Engineer: The target is Sat, with this sequence: MQTLKGKRIFLRALEPEDLDWLFEIENSQELWEVSETQTPFSKYVLYQYLENAHKDIYEAKQLRLVISTYSKENVGCVDLFDFNAKNKRAGVGILILKPFQNQGIGSEVLQLLQEYTRHYLQLHQIYAHINESNIASTRLFEKAGFTACGILKDWISIGNQFKDVIIYQKIL

The starting minibinder is: GLRRRVRFLRERLTEAERLADQWERAARDPEYAKTLPRPPGVSPAQFALNHRFMAHVLSEALERAEADLAASGDDDD

Computed backbone of the complex, before any changes:
Amino acid sequence: MQTLKGKRIFLRALEPEDLDWLFEIENSQELWEVSETQTPFSKYVLYQYLENAHKDIYEAKQLRLVISTYSKENVGCVDLFDFNAKNKRAGVGILILKPFQNQGIGSEVLQLLQEYTRHYLQLHQIYAHINESNIASTRLFEKAGFTACGILKDWISIGNQFKDVIIYQKIL
Amino acid sequence: GLRRRVRFLRERLTEAERLADQWERAARDPEYAKTLPRPPGVSPAQFALNHRFMAHVLSEALERAEADLAASGDDDD
Repeated sequence: MQTLKGKRIFLRALEPEDLDWLFEIENSQELWEVSETQTPFSKYVLYQYLENAHKDIYEAKQLRLVISTYSKENVGCVDLFDFNAKNKRAGVGILILKPFQNQGIGSEVLQLLQEYTRHYLQLHQIYAHINESNIASTRLFEKAGFTACGILKDWISIGNQFKDVIIYQKIL
Repeated sequence: GLRRRVRFLRERLTEAERLADQWERAARDPEYAKTLPRPPGVSPAQFALNHRFMAHVLSEALERAEADLAASGDDDD
């Protein structure tokens, strides 16, 4: 049975020791291509989130995993969100921290996610919301076989500006 | 700390294994399956497969956490 292991990285469960690191990531939201701005998370809120981690995705409708190297460095996170079992679809999000970008890690993560969502969750498709200015994510998802299928105009509020979000999808 | 990490992972693994066992039984026993709530269009076998997969993910995480605890022995409240 494949356990979400790639060559350079693997995907692992959230752990209580990830709390401080997650808090730091949530305050650096510029790296999230599908992040919709929310109020700053307190450690109490993040702790409650960890208590519910890896609950049944069919109930929780979401799942977050940590991308780790085999030397135990935290590379980033992967999210499944808006999971819909009836319509067999889910949104995906990937965050890769700057020191680990442009090394093929994103492609490896997407391959693992496609195998998981297709084989274990029996999904028909996955999709992503990518900020129009996030060229790296656009290239990553296109290389992985995702196709742009729509534009959400003025979807993200950043400072005094609004940015479009491009919807990418892949039929599995 | 490491002890809290191990405790957290053991609890999550126990629950994942319970769910995997439950849905594996439901996949073998249609009368038992009728007693369990599930979304339309998702078979007991599909639930079982996902829960067993997640149990393997958690088991590997627990193995790593136990090795780390054995190497250091620290309890971090």

Analyst: All structures and binding outcomes here are computed predictions, not measurements.

Engineer: With that design as the template, the first trial pairs N50L and L58M in binder helix 3. Asn50 hydrogen-bonds to target Tyr116 and touches Tyr58 and Leu121, while Leu58 meets target His54. What happens?

Analyst: Predicted binding is weaker, and the binder cannot be placed reliably. Leucine cannot make that side-chain hydrogen bond, but either edit could be responsible.

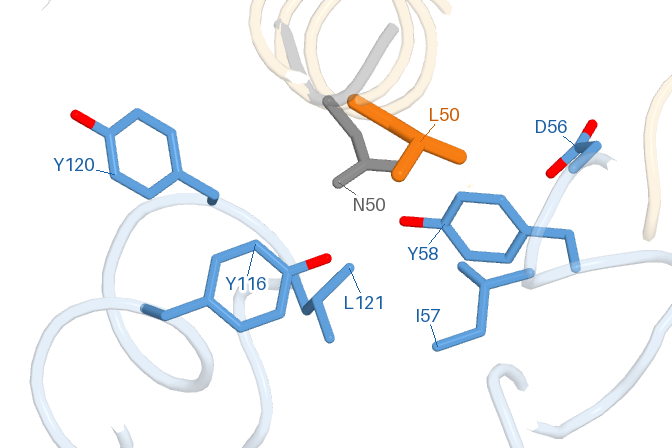
N50L near target Tyr58, Tyr116 and Leu121, with the old side chain gray, the new one orange and target residues blue. In every panel, a dashed line is a polar contact in that particular model; the text follows the consensus of the predictions, so the two can differ.

Engineer: What about F53K in helix 3? Phe53 lies against target Met1 through Leu4, Tyr116 and Tyr120.

Analyst: Predicted affinity falls, leaving the pose uncertain. A charged lysine probably suits this largely nonpolar patch poorly.

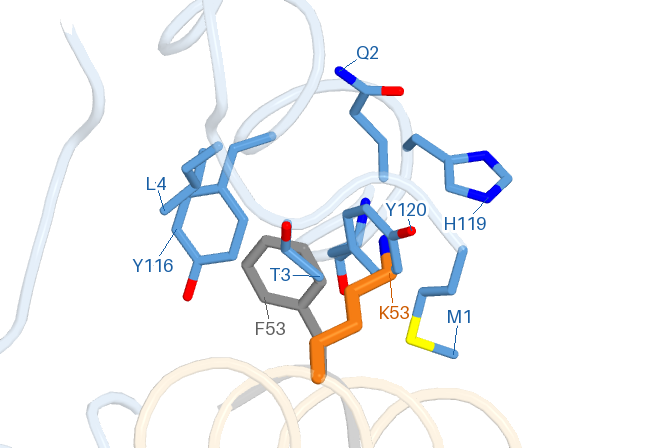
F53K overlaid on the earlier pose, near target Thr3, Tyr116 and Tyr120.

Engineer: And F47D, replacing a helix 3 ring that rests on target Tyr58?

Analyst: Predicted binding weakens, with no dependable pose. Small, charged aspartate is presumably a poor cover for the tyrosine ring.

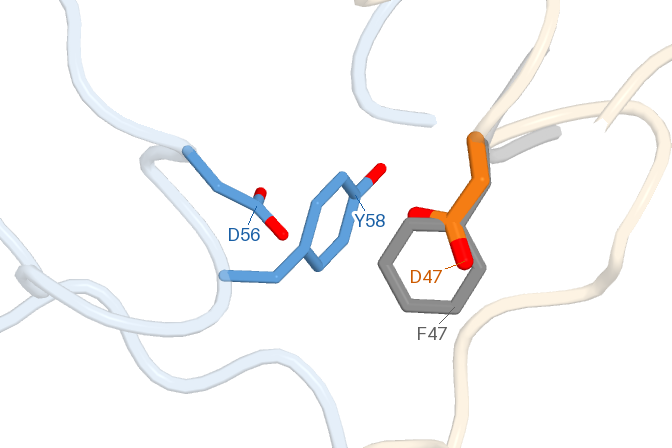
F47D overlaid on the earlier pose, beside target Asp56 and Tyr58.

Engineer: Arg52, on the same helix, only grazes target Met1. What does R52K do?

Analyst: Predicted affinity is about level, so the template stays. The pose is uncertain, but keeping the charge at a peripheral position plausibly changes little.

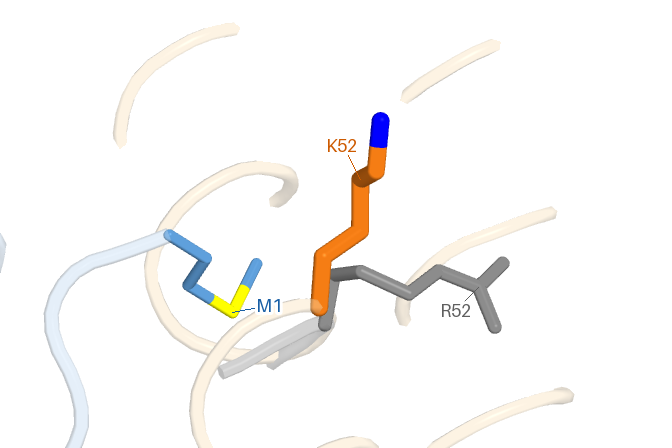
R52K beside target Met1.

Engineer: How does N50E fare, replacing the binder's hydrogen-bond partner for target Tyr116?

Analyst: Predicted binding is weaker, and the new contacts are unclear. Glutamate is longer, charged and lacks asparagine's hydrogen-bond donor, any of which might matter.

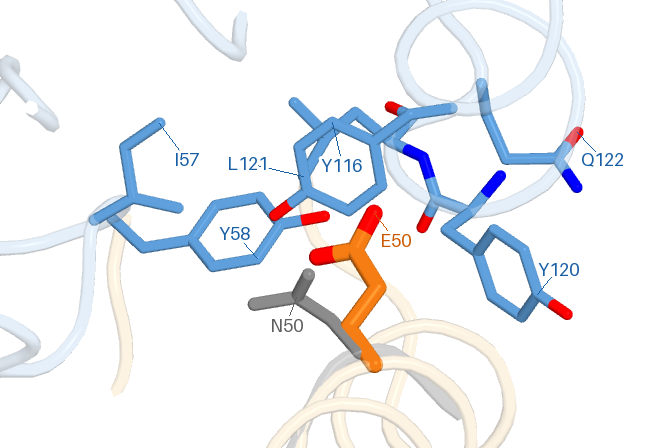
N50E overlaid on the earlier pose, near target Tyr58, Tyr116 and Leu121.

Engineer: In helix 1, Arg12 forms a salt bridge with target Glu51. What follows from R12H?

Analyst: A fall in predicted affinity, without a trustworthy pose. Shorter, mostly neutral histidine probably cannot replace arginine's reach and charge.

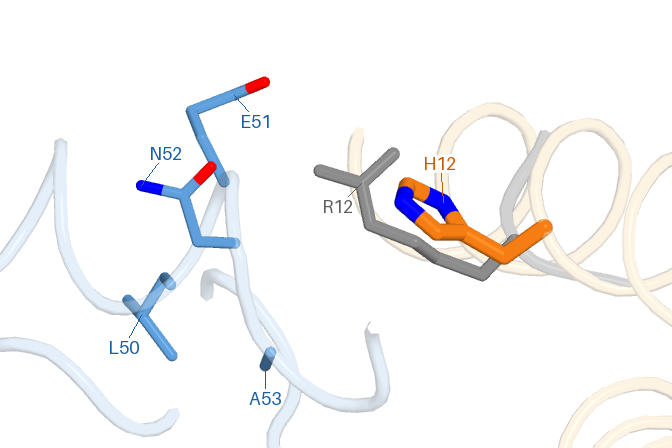
R12H overlaid on the earlier pose, near target Glu51 and Ala53.

Engineer: And Q46H in helix 3? Gln46 hydrogen-bonds to target Tyr58 and the Leu121 backbone, and touches Gln122.

Analyst: Predicted binding is weaker, so the starting design remains the template. Placement is uncertain, though a rigid ring may fit here less easily than glutamine.

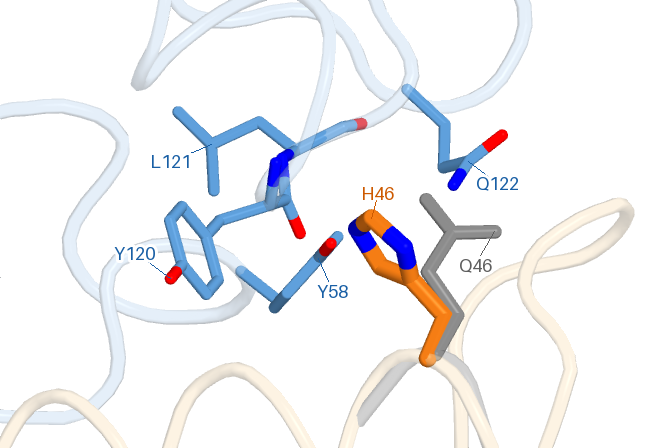
Q46H overlaid on the earlier pose, near target Tyr58, Leu121 and Gln122.

Engineer: Pro40, in a binder loop, just brushes target Lys86. What does P40E bring?

Analyst: Predicted affinity rises, and this becomes the template. Glu40 lies against Lys86 and forms a salt bridge with it. That apparently outweighs the contacts lost between binder Gly1 and target Glu17, and binder Glu60 and target Thr3.

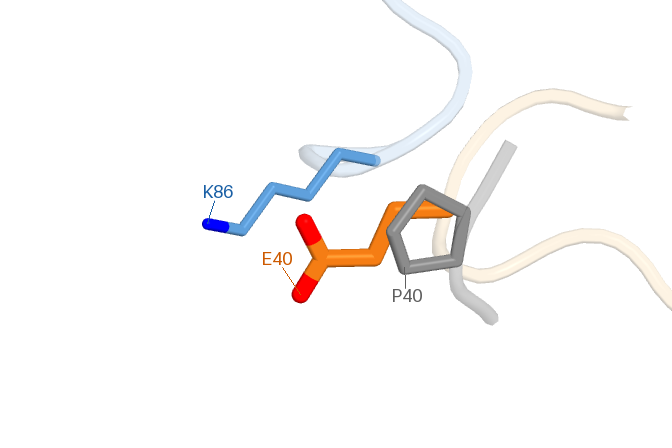
P40E beside target Lys86.

Engineer: What about L19K in helix 1, where Leu19 has no consistent target contact?

Analyst: Predicted binding is stronger, and the edit is kept. Lys19 has no consistent partner in this trial either, and binder Phe8 loses touch with target Glu15, so the contacts don't explain the gain.

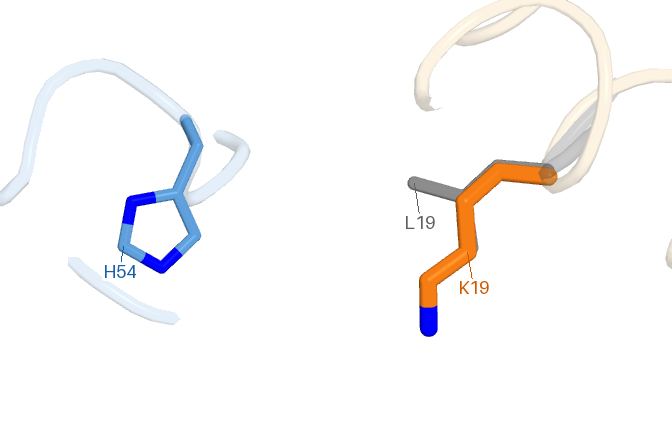
L19K with target His54.

Engineer: The next trial combines F8L in helix 1 with V42I in the loop. Phe8 touches target Pro16, and Val42 target Tyr58. How does it go?

Analyst: Predicted affinity falls, so neither is kept. Both contacts persist and Ile42 adds target Ala85, but binder Arg5, Pro39 and His51 lose interactions with target Glu15, Tyr58 and Asp56, respectively. Those losses may be the cost, and either edit could cause them.

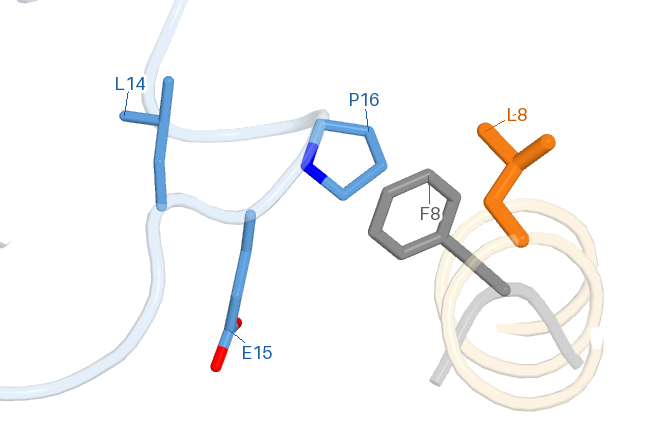
F8L near target Leu14, Glu15 and Pro16.

Engineer: And F8Y alone, at that contact with target Pro16?

Analyst: Predicted binding is essentially unchanged, and the template keeps phenylalanine. Tyr8 still meets Pro16, suggesting either ring serves, although binder Val57 loses contact with target Leu4.

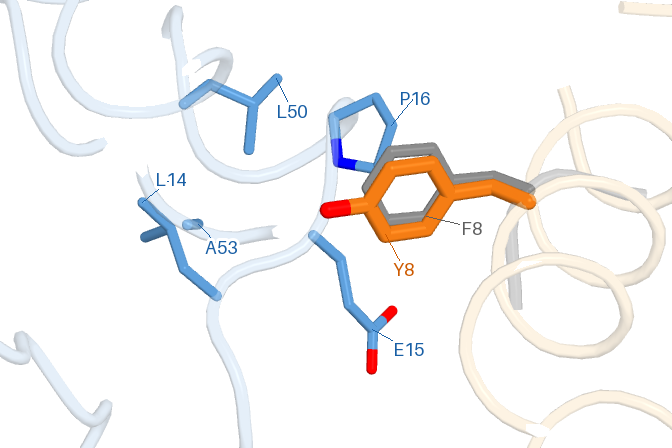
F8Y near target Pro16, Leu50 and Ala53.

Engineer: What does N50I do, where Asn50 sits among target Tyr58, Tyr116 and Leu121?

Analyst: Predicted affinity falls sharply, with no reliable pose, so Asn50 stays. Isoleucine is branched and cannot supply the hydrogen bond to Tyr116. Together with the leucine and glutamate trials, this suggests the site favors a small, neutral amide.

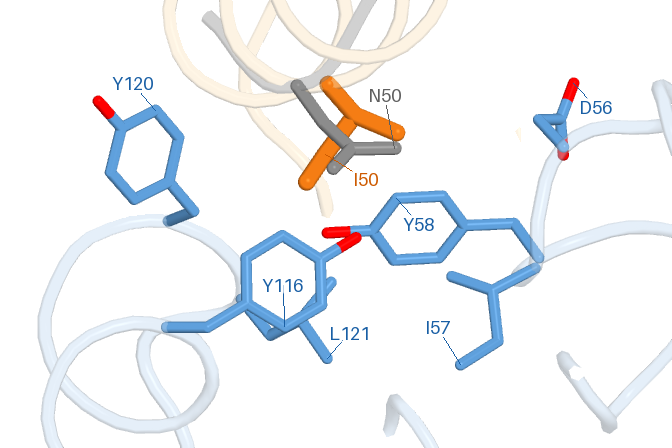
N50I among target Tyr58, Tyr116 and Leu121.

Engineer: How about F47M, changing the binder ring against target Tyr58?

Analyst: Predicted binding strengthens, and Met47 joins the template. It keeps the Tyr58 contact. Unlike aspartate it is nonpolar, and its flexibility may let it fit better than phenylalanine.

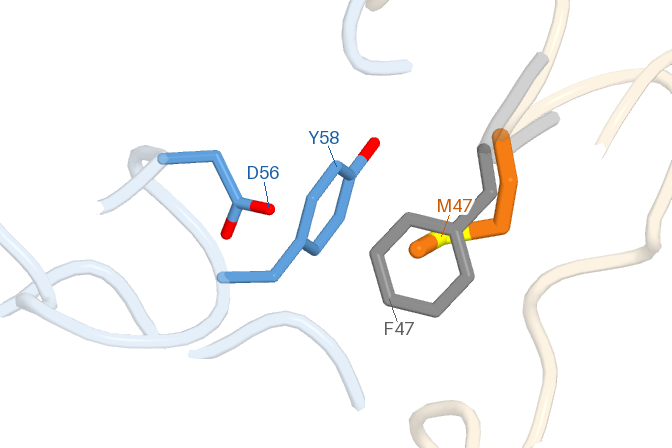
F47M beside target Asp56 and Tyr58.

Engineer: Glu60 in helix 3 has a salt bridge to target Lys5. What comes of E60Q?

Analyst: Weaker predicted binding, so the edit is dropped. Gln60 scarcely contacts Lys5, making the lost charge pair the likely cause. Binder Gln46 also shifts its hydrogen bond from target Gln122 to the Leu121 backbone.

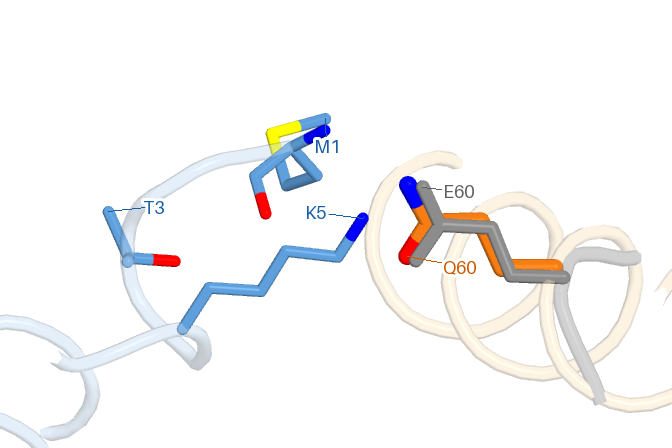
E60Q near target Thr3 and Lys5.

Engineer: What about V42L with Q46I? Val42 touches target Tyr58, while Gln46 rests on and hydrogen-bonds to target Gln122.

Analyst: Predicted affinity holds about steady, and the template stands. Leu42 touches target Tyr58 and Ala85, and Ile46 meets Gln122 without the hydrogen bond. Binder Gly41 loses its backbone bond to target Lys88, while binder Asn50 trades packing on Tyr58 for a hydrogen bond. Gains and losses may cancel.

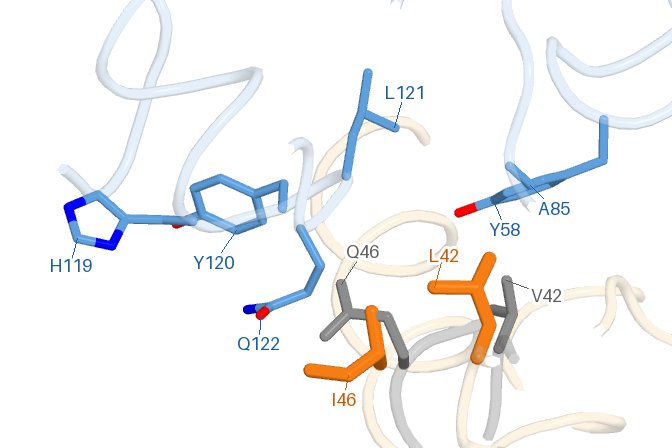
Q46I and V42L near target Tyr58, Ala85 and Gln122.

Engineer: And L9V with F53L? Leu9 in helix 1 touches target Glu15, and Phe53 covers target Met1 through Leu4, Tyr116 and Tyr120.

Analyst: Predicted affinity rises, and both are kept. Val9 retains Glu15, and Leu53 retains Thr3 and both tyrosines, while binder Gln46 loses its hydrogen bond to target Gln122. Given F53K, position 53 seems to need nonpolar character more than a ring. The contacts don't explain the gain, however, and neither edit can be credited alone.

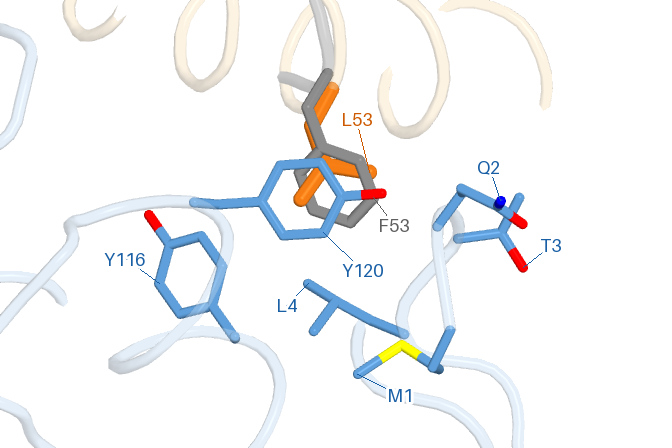
F53L near target Thr3, Tyr116 and Tyr120.

Engineer: Which design is best overall?

Analyst: The one carrying L9V, L19K, P40E, F47M and F53L, with far stronger predicted binding than the start: GLRRRVRFVRERLTEAERKADQWERAARDPEYAKTLPRPEGVSPAQMALNHRLMAHVLSEALERAEADLAASGDDDD

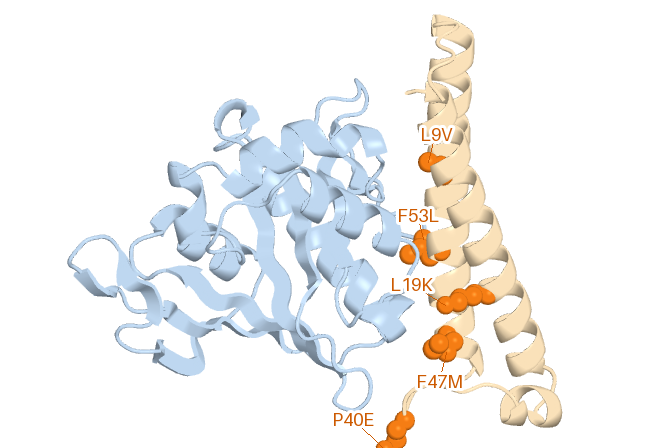
The final complex, with the target pale blue, the binder pale orange and side chains that differ from the start as orange spheres.

Engineer: What does this target want from a binder?

Analyst: The predictions favor a helix 3 with asparagine at 50, bonded to target Tyr116, between nonpolar side chains: methionine at 47 against target Tyr58, and one such as leucine at 53 against target Tyr116 and Tyr120. On helix 1, either phenylalanine or tyrosine at 8 suits target Pro16.

Around that core, they favor complementary charges. In the final model, binder Glu40 and Glu60 pair with target Lys86 and Lys5, respectively, and binder Lys19 now reaches target Asp56 and Glu59. Binder Arg12 bonds to the backbone of target Leu14 and Ala53.

They argue against lysine at 53, aspartate at 47, histidine at 12 or 46, neutralizing Glu60 and, above all, replacing Asn50 with isoleucine.